# Designing a minibinder for a DUF1566 domain-containing protein

The starting design is a helical minibinder of 93 residues that lies across the strands and neighbouring loops of a DUF1566 domain-containing protein from Rhodanobacteraceae. All structures and binding effects described here are calculated, not measured.

Target: MSLLQNLTFIKIGATGEALPIEATEWDAVHVPELGLMYSADNVGGKRLDEEDADAACSALTLGGFTDWAQPSHRFELEAILDLSKYGPAIDERFFRNVKNDWYRTKHAITGSSGYVWFVRFSDGSVNGNYRNGRCWCRAVRSVSPSGQ

Starting design: MELTEKELQRAILKIMRAEGIEPNEAVEKYFEENPEAFEANVEYAKKTGKHNSFSRTGYIIMLSDEEFEKQAKKMDPETREILKELREEYKKQ

A model of the two together, with the target as the first chain:
Amino acid sequence: MSLLQNLTFIKIGATGEALPIEATEWDAVHVPELGLMYSADNVGGKRLDEEDADAACSALTLGGFTDWAQPSHRFELEAILDLSKYGPAIDERFFRNVKNDWYRTKHAITGSSGYVWFVRFSDGSVNGNYRNGRCWCRAVRSVSPSGQ
Amino acid sequence: MELTEKELQRAILKIMRAEGIEPNEAVEKYFEENPEAFEANVEYAKKTGKHNSFSRTGYIIMLSDEEFEKQAKKMDPETREILKELREEYKKQ
């Protein structure tokens, strides 16, 4: 249950190196407890539909990595929320340009594969929308057990 | 029949209380049990360009005492009572 998680956020530099918390430029945020790395900023600089978000994530090089994708499950977005906060419910020391708005996933809604879950970063709520509905995107990649 | 945003929010809180699950899990459970409500939700978003938030009210139980009271005062008495009960359970963790 995400309400009790204590997560570590590590700033990641342009060559994949861990940076100190006071770093002012970073590409990504590593969350070791989840085995995931997140883009530090929104993808594409605007609201995107699923096809455009896929293309934008596939084109990224962040931290020297090229295996970025949309979140595959809404938990990947829900896990990094700080639900004791509001507007936005996210630690802005690590995540830049957070919108108090909906963020897309590729997580299909059970029984309705034409629809995906969206997570709102202002308060952590969820809703569903068409795959061609436009909203914000954060890219995610899996971090190997060796930390790469 | 389409439920109001407030009616949907209260339905989510009741699922949270009954099942002991967090707000977003309660939204998922509600849509699984009420496919017509999910369809109405999508139609609303298509017609208005807006998405309702069903679970937002449930997450206010995690706020500071001051902010919780501020938000709870905006709710009808029934909703406020459910929120206080859920918050007491949350704080035991």

Binder helix 2 meets target R74, E78, W117 and V126, while helix 3 covers target Y115 and Y130. The following loop hydrogen-bonds to the target's strands, and helix 4 reaches target L83, Y86 and D123.

Each mutant is made from, and compared with, the reference: the best design so far. Residues belong to the binder unless labelled as the target's.

## Mutant 1

Problem: What does N to V at position 52, in a loop, do?

Solution: It is predicted to be very damaging. N52 hydrogen-bonds to target N127 through its backbone, and the mutant has no reliable placement. Valine has the same backbone groups, so that contact does not explain the loss.

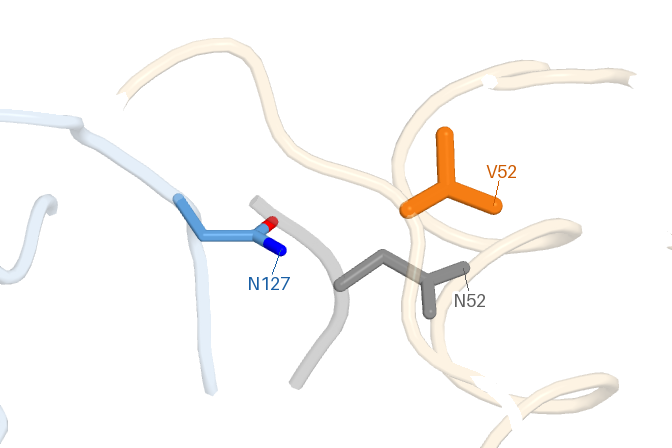
N to V at position 52 near target N127, with the old side chain gray, the new one orange and target residues blue. Here and below, any dashes link polar atoms that lie close in one sampled model; a bond that most other predictions lack is treated as absent in the text.

## Mutant 2

Problem: How does Q to L at position 71, in helix 5, fare?

Solution: The modelled interaction gets much weaker. Q71 has no stable target contact, yet swapping its polar amide for a hydrophobic group leaves the binding mode uncertain. The cause is unclear.

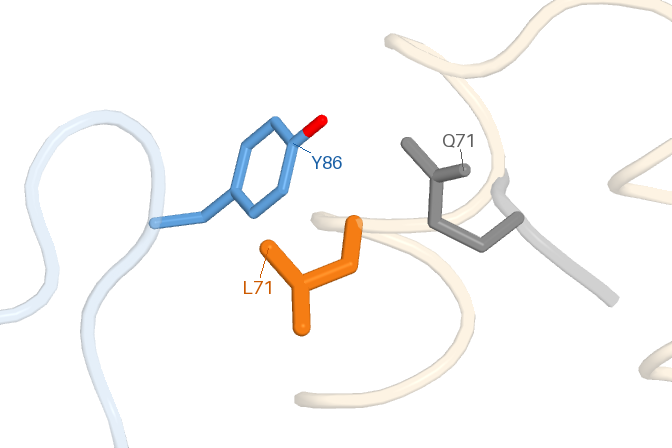
Q to L at position 71, with target Y86.

## Mutant 3

Problem: What follows from E to D at position 28 with S to D at position 53?

Solution: A large predicted loss, with no dependable pose. In helix 2, E28 forms a salt bridge with target R74 and rests on target W117, which a shorter acid may struggle to reach. In the loop, S53 hydrogen-bonds to target R120 and S125, and a carboxylate may fit less well than its hydroxyl. Either change could be responsible.

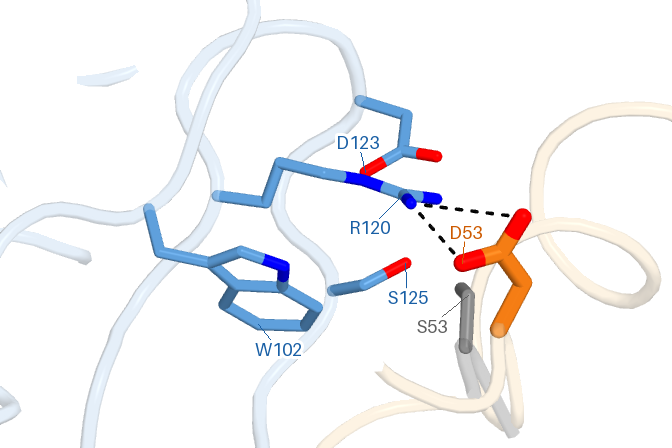
S to D at position 53, with target W102, R120, D123 and S125.

## Mutant 4

Problem: How do F to V at position 31 and E to Q at position 32, both in helix 2, fare?

Solution: The pair is predicted to be damaging, and its placement is uncertain. F31 lies against target W117, so the smaller valine may give up useful ring contact. E32, which loses its charge, only grazes target T110. The two effects cannot be separated.

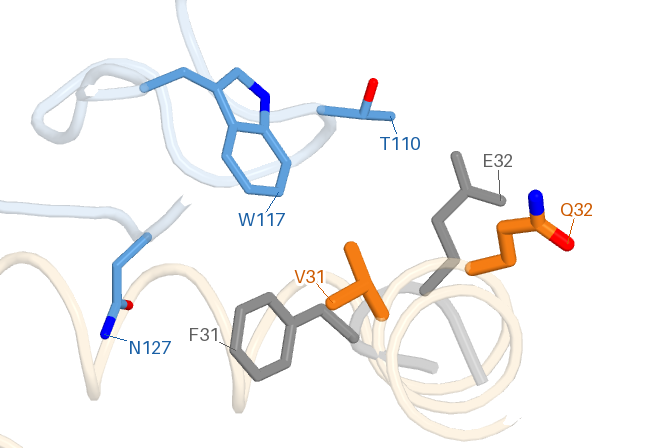
F to V at position 31 and E to Q at position 32, with target T110, W117 and N127.

## Mutant 5

Problem: What about F to N at position 38 with L to T at position 63?

Solution: The modelled interaction weakens sharply, and no pose is trustworthy. F38, in helix 3, nestles against target I109, S112 and Y115, a largely hydrophobic patch that a small amide probably covers poorly. Loop residue L63 merely brushes target L83, S84 and K85, but its change may also contribute.

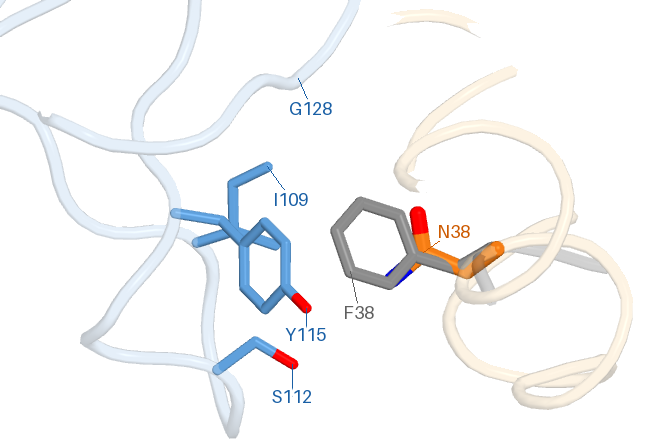
F to N at position 38, with target I109, S112, Y115 and G128.

## Mutant 6

Problem: What comes of V to Q at position 42 with N to V at position 52?

Solution: A large predicted gain makes this the new reference. In helix 3, V42 lies against target Y115 and Y130. Q42 keeps the Y115 contact and hydrogen-bonds to the backbone of target G128, while V52 retains the backbone bond to target N127. The binder shifts, costing R56 its salt bridge and packing with target D123, and M62 its contact with target L83.

Only Q42 separates this design from mutant 1, so its longer, polar side chain probably anchors the new pose. Whether V52 helps alongside it is untested.

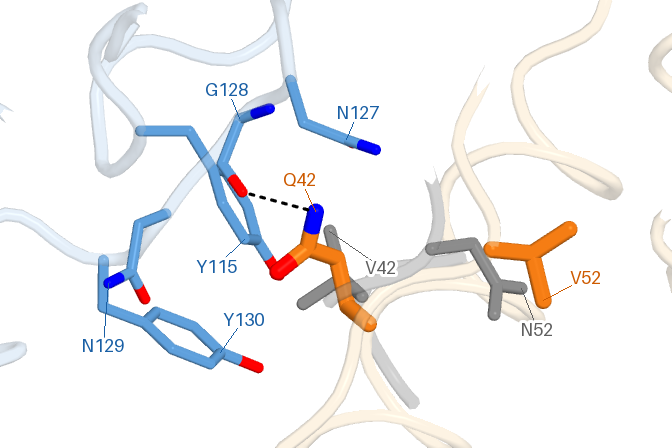
V to Q at position 42 and N to V at position 52, with target Y115, N127, G128, N129 and Y130.

## Mutant 7

Problem: How do F to M at position 31 and I to L at position 82 fare?

Solution: They are predicted to be very damaging, leaving no reliable pose. F31 now only skims target W117 and N127, as I82 in helix 6 does target Y86. Such light contacts do not explain the result.

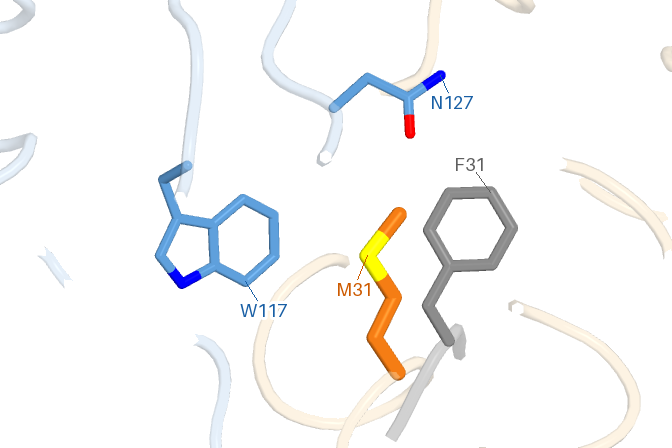
F to M at position 31, with target W117 and N127.

## Mutant 8

Problem: What does Y to N at position 44, in helix 3, do?

Solution: It is predicted to be advantageous and joins the reference. Neither residue makes a lasting target contact, but H51 gains packing against target N129. Removing the bulky ring may let the nearby loop settle differently.

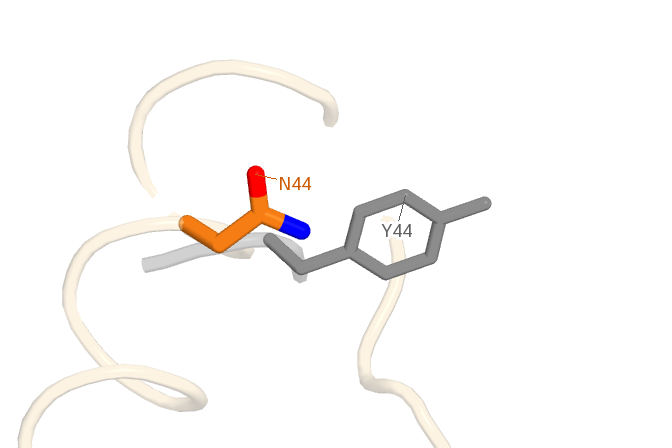
Y to N at position 44, with no target residue close enough to draw.

## Mutant 9

Problem: What follows from T to I at position 57 with Q to L at position 71?

Solution: The modelled interaction gets far weaker, with no convincing placement. T57, in helix 4, rests on target Y86, while Q71 has no stable contact. Both changes make a polar position hydrophobic, and this pair cannot tell their effects apart.

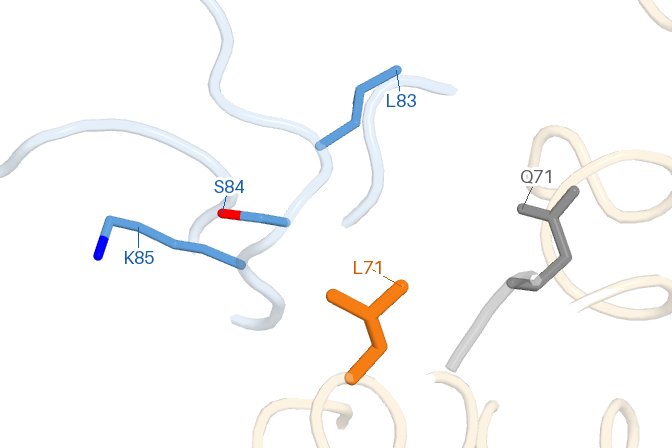
Q to L at position 71, with target L83, S84 and K85.

## Mutant 10

Problem: What about E to D at position 22 with T to I at position 57?

Solution: The predicted loss is large and the pose uncertain. Loop residue E22 has no regular target partner, whereas T57 touches target Y86. The change shared with mutant 9 is a suspect, but is not isolated here.

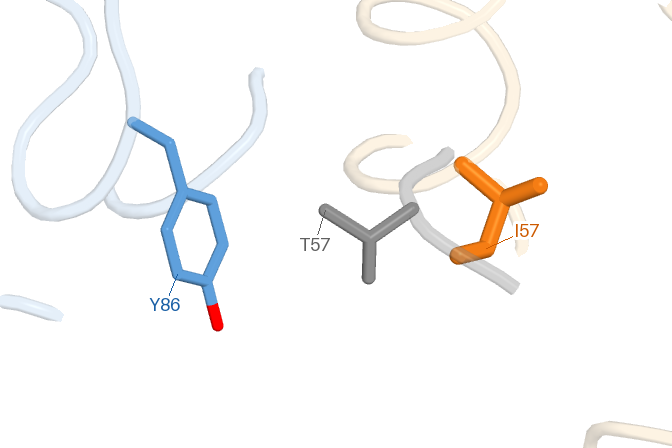
T to I at position 57, with target Y86.

## Mutant 11

Problem: How does Q to L at position 71 fare alone on the current reference?

Solution: It is predicted to be very damaging, as on the starting design. Neither side chain holds a target contact, though F38 loses its packing on target S112. The effect seems indirect.

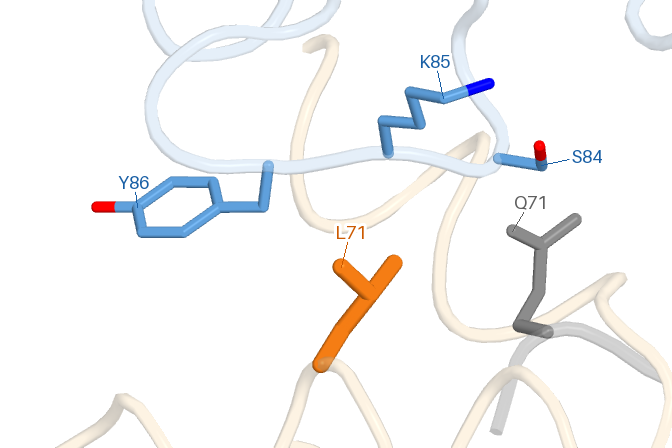
Q to L at position 71, with target S84, K85 and Y86.

## Mutant 12

Problem: What comes of N to F at position 24 with R to K at position 56?

Solution: The modelled interaction weakens greatly, and no pose is dependable. In helix 2, N24 hydrogen-bonds to target E78 and the target G124 backbone and lies against target S125 and V126. A phenyl ring cannot make those bonds. In helix 4, R56 packs against target L83, D123 and G124 and hydrogen-bonds with D123, an arrangement lysine may not reproduce. Either change could matter.

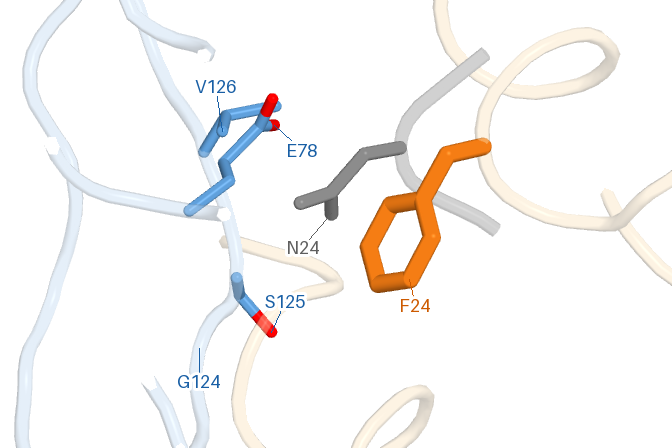
N to F at position 24, with target E78, G124, S125 and V126.

## Mutant 13

Problem: What does E to D at position 22 do alone?

Solution: It brings a large predicted loss. Neither acid engages the target steadily, yet F38 loses contact with target S112, and R56 with target G124. How the shorter side chain causes this is unclear.

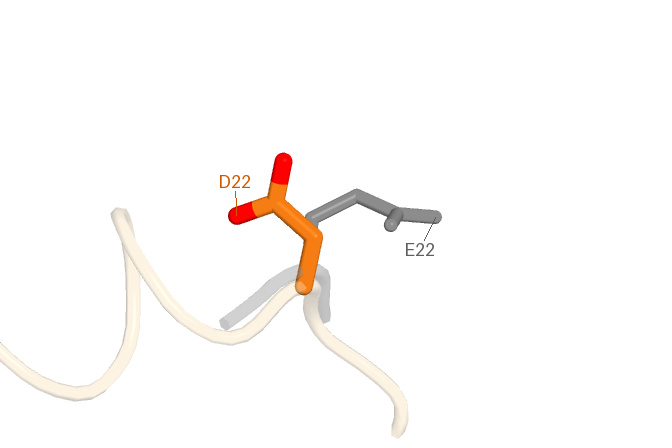
E to D at position 22, with no target residue close enough to draw.

## Mutant 14

Problem: How does S to P at position 64, in a loop, fare?

Solution: The change is predicted to be very damaging, and the placement becomes unreliable. S64 has no stable target contact, but proline restricts the backbone and may distort the turn into helix 5.

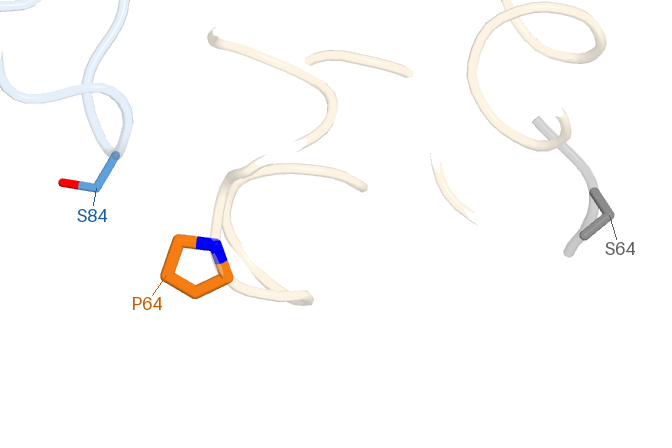
S to P at position 64, with target S84.

## Mutant 15

Problem: What follows from T to I at position 57 alone?

Solution: The modelled interaction gets much weaker, with no trustworthy pose. T57 sits against target Y86, where isoleucine adds bulk and removes a hydroxyl. A poorer fit there would be consistent with mutants 9 and 10 too.

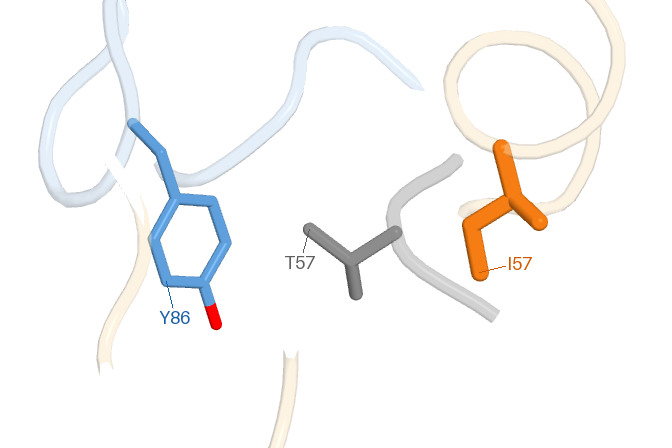
T to I at position 57, with target Y86.

## Mutant 16

Problem: What does N to T at position 41, in helix 3, do?

Solution: The result is a large predicted loss. N41 grazes target N127, while T41 has no lasting contact. N24 gains a bond to the target V126 backbone, and E28 and E39 gain packing on target R74 and Y115, respectively. However, S53 loses its bond to target N127, and R56 its packing on target L83 and G124. These losses may outweigh the gains.

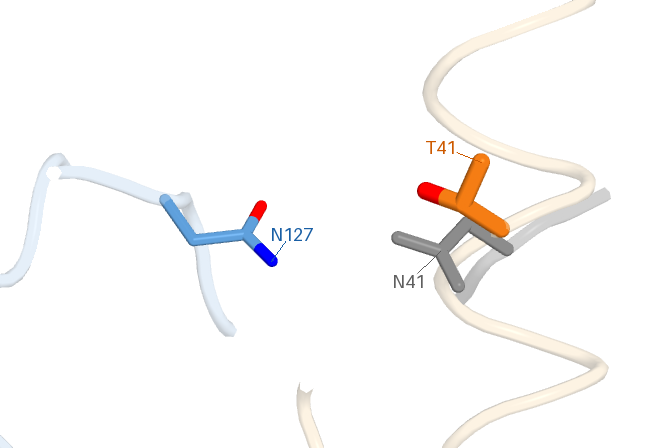
N to T at position 41, with target N127.

## Mutant 17

Problem: How does K to I at position 46, in helix 3, fare?

Solution: It is predicted to be very damaging. Both side chains lie against target Y130, but the binder shifts, perhaps to accommodate the branched isoleucine. H51 gains contact with target W102, S53 trades its bond to target N127 for one to target S125, and R56 loses its packing on target L83 and G124.

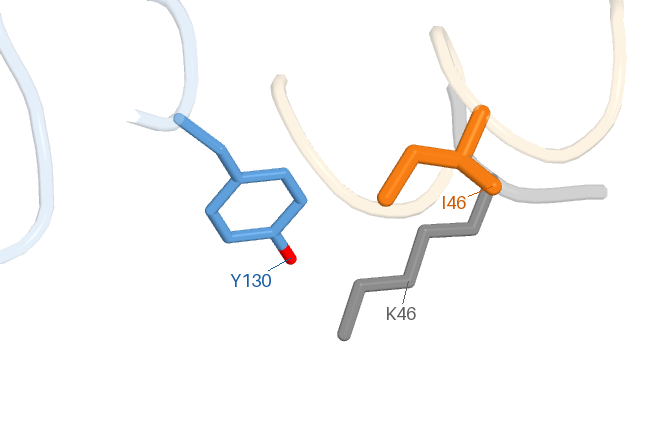
K to I at position 46, with target Y130.

## Mutant 18

Problem: What comes of S to R at position 53 with R to N at position 56?

Solution: The modelled interaction becomes far weaker, without a reliable pose. S53 fits against target W102 and bonds to target N127, where arginine may be too large. Asparagine probably cannot span target L83, D123 and G124 as R56 does. Neither change is isolated.

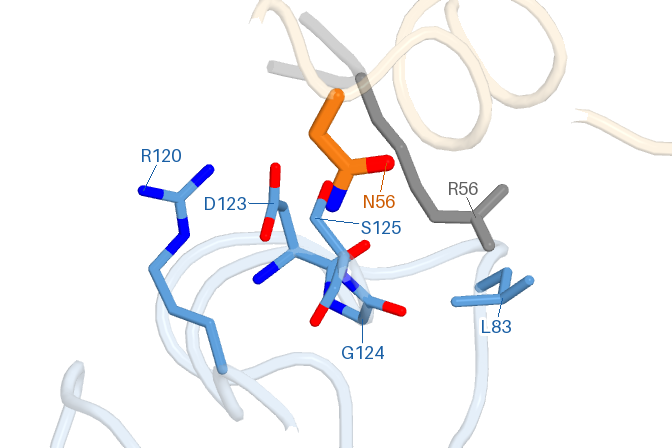
R to N at position 56, with target L83, R120, D123, G124 and S125.

## The final design

Mutant 8 is the overall best, carrying V to Q at position 42, Y to N at position 44 and N to V at position 52. It shows a large predicted gain over the start, and its interface is modelled with confidence.

Final design: MELTEKELQRAILKIMRAEGIEPNEAVEKYFEENPEAFEANQENAKKTGKHVSFSRTGYIIMLSDEEFEKQAKKMDPETREILKELREEYKKQ

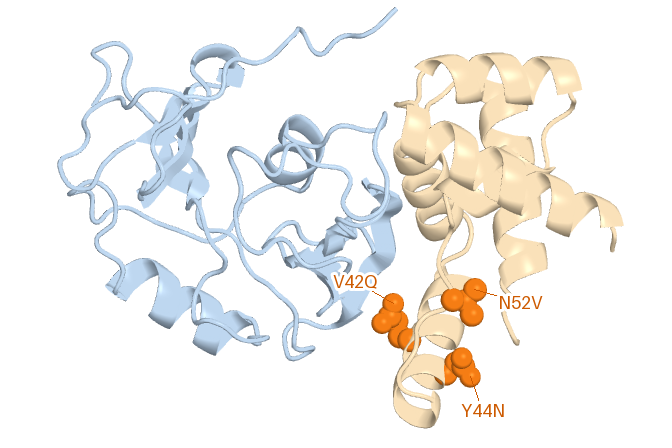
The final complex, with the target pale blue, the binder pale orange and side chains that differ from the start as orange spheres.

## What this target wants

The predictions favor hydrogen bonds along the target stretch from D123 to G128, flanked by packing on aromatic residues. The best-supported choices are an amide at position 42 that reaches the target G128 backbone (tested only with V52), threonine over isoleucine at 57 beside target Y86, and lysine over isoleucine at 46 on target Y130.

Paired changes suggest, less firmly, keeping an amide at 24 for target E78, a long acid at 28 for target R74, an aromatic ring at 38 for target I109 and Y115, a small hydroxyl at 53 for target N127, and arginine at 56 for target D123. The backbones of V52 and F54 add further bonds, and M75, D76 and T79, all untested, meet the target loop from S84 to Y86.

Positions with little or no contact matter too. The predictions favor asparagine over tyrosine at 44, and avoiding aspartate at 22, threonine at 41, proline at 64 and leucine at 71.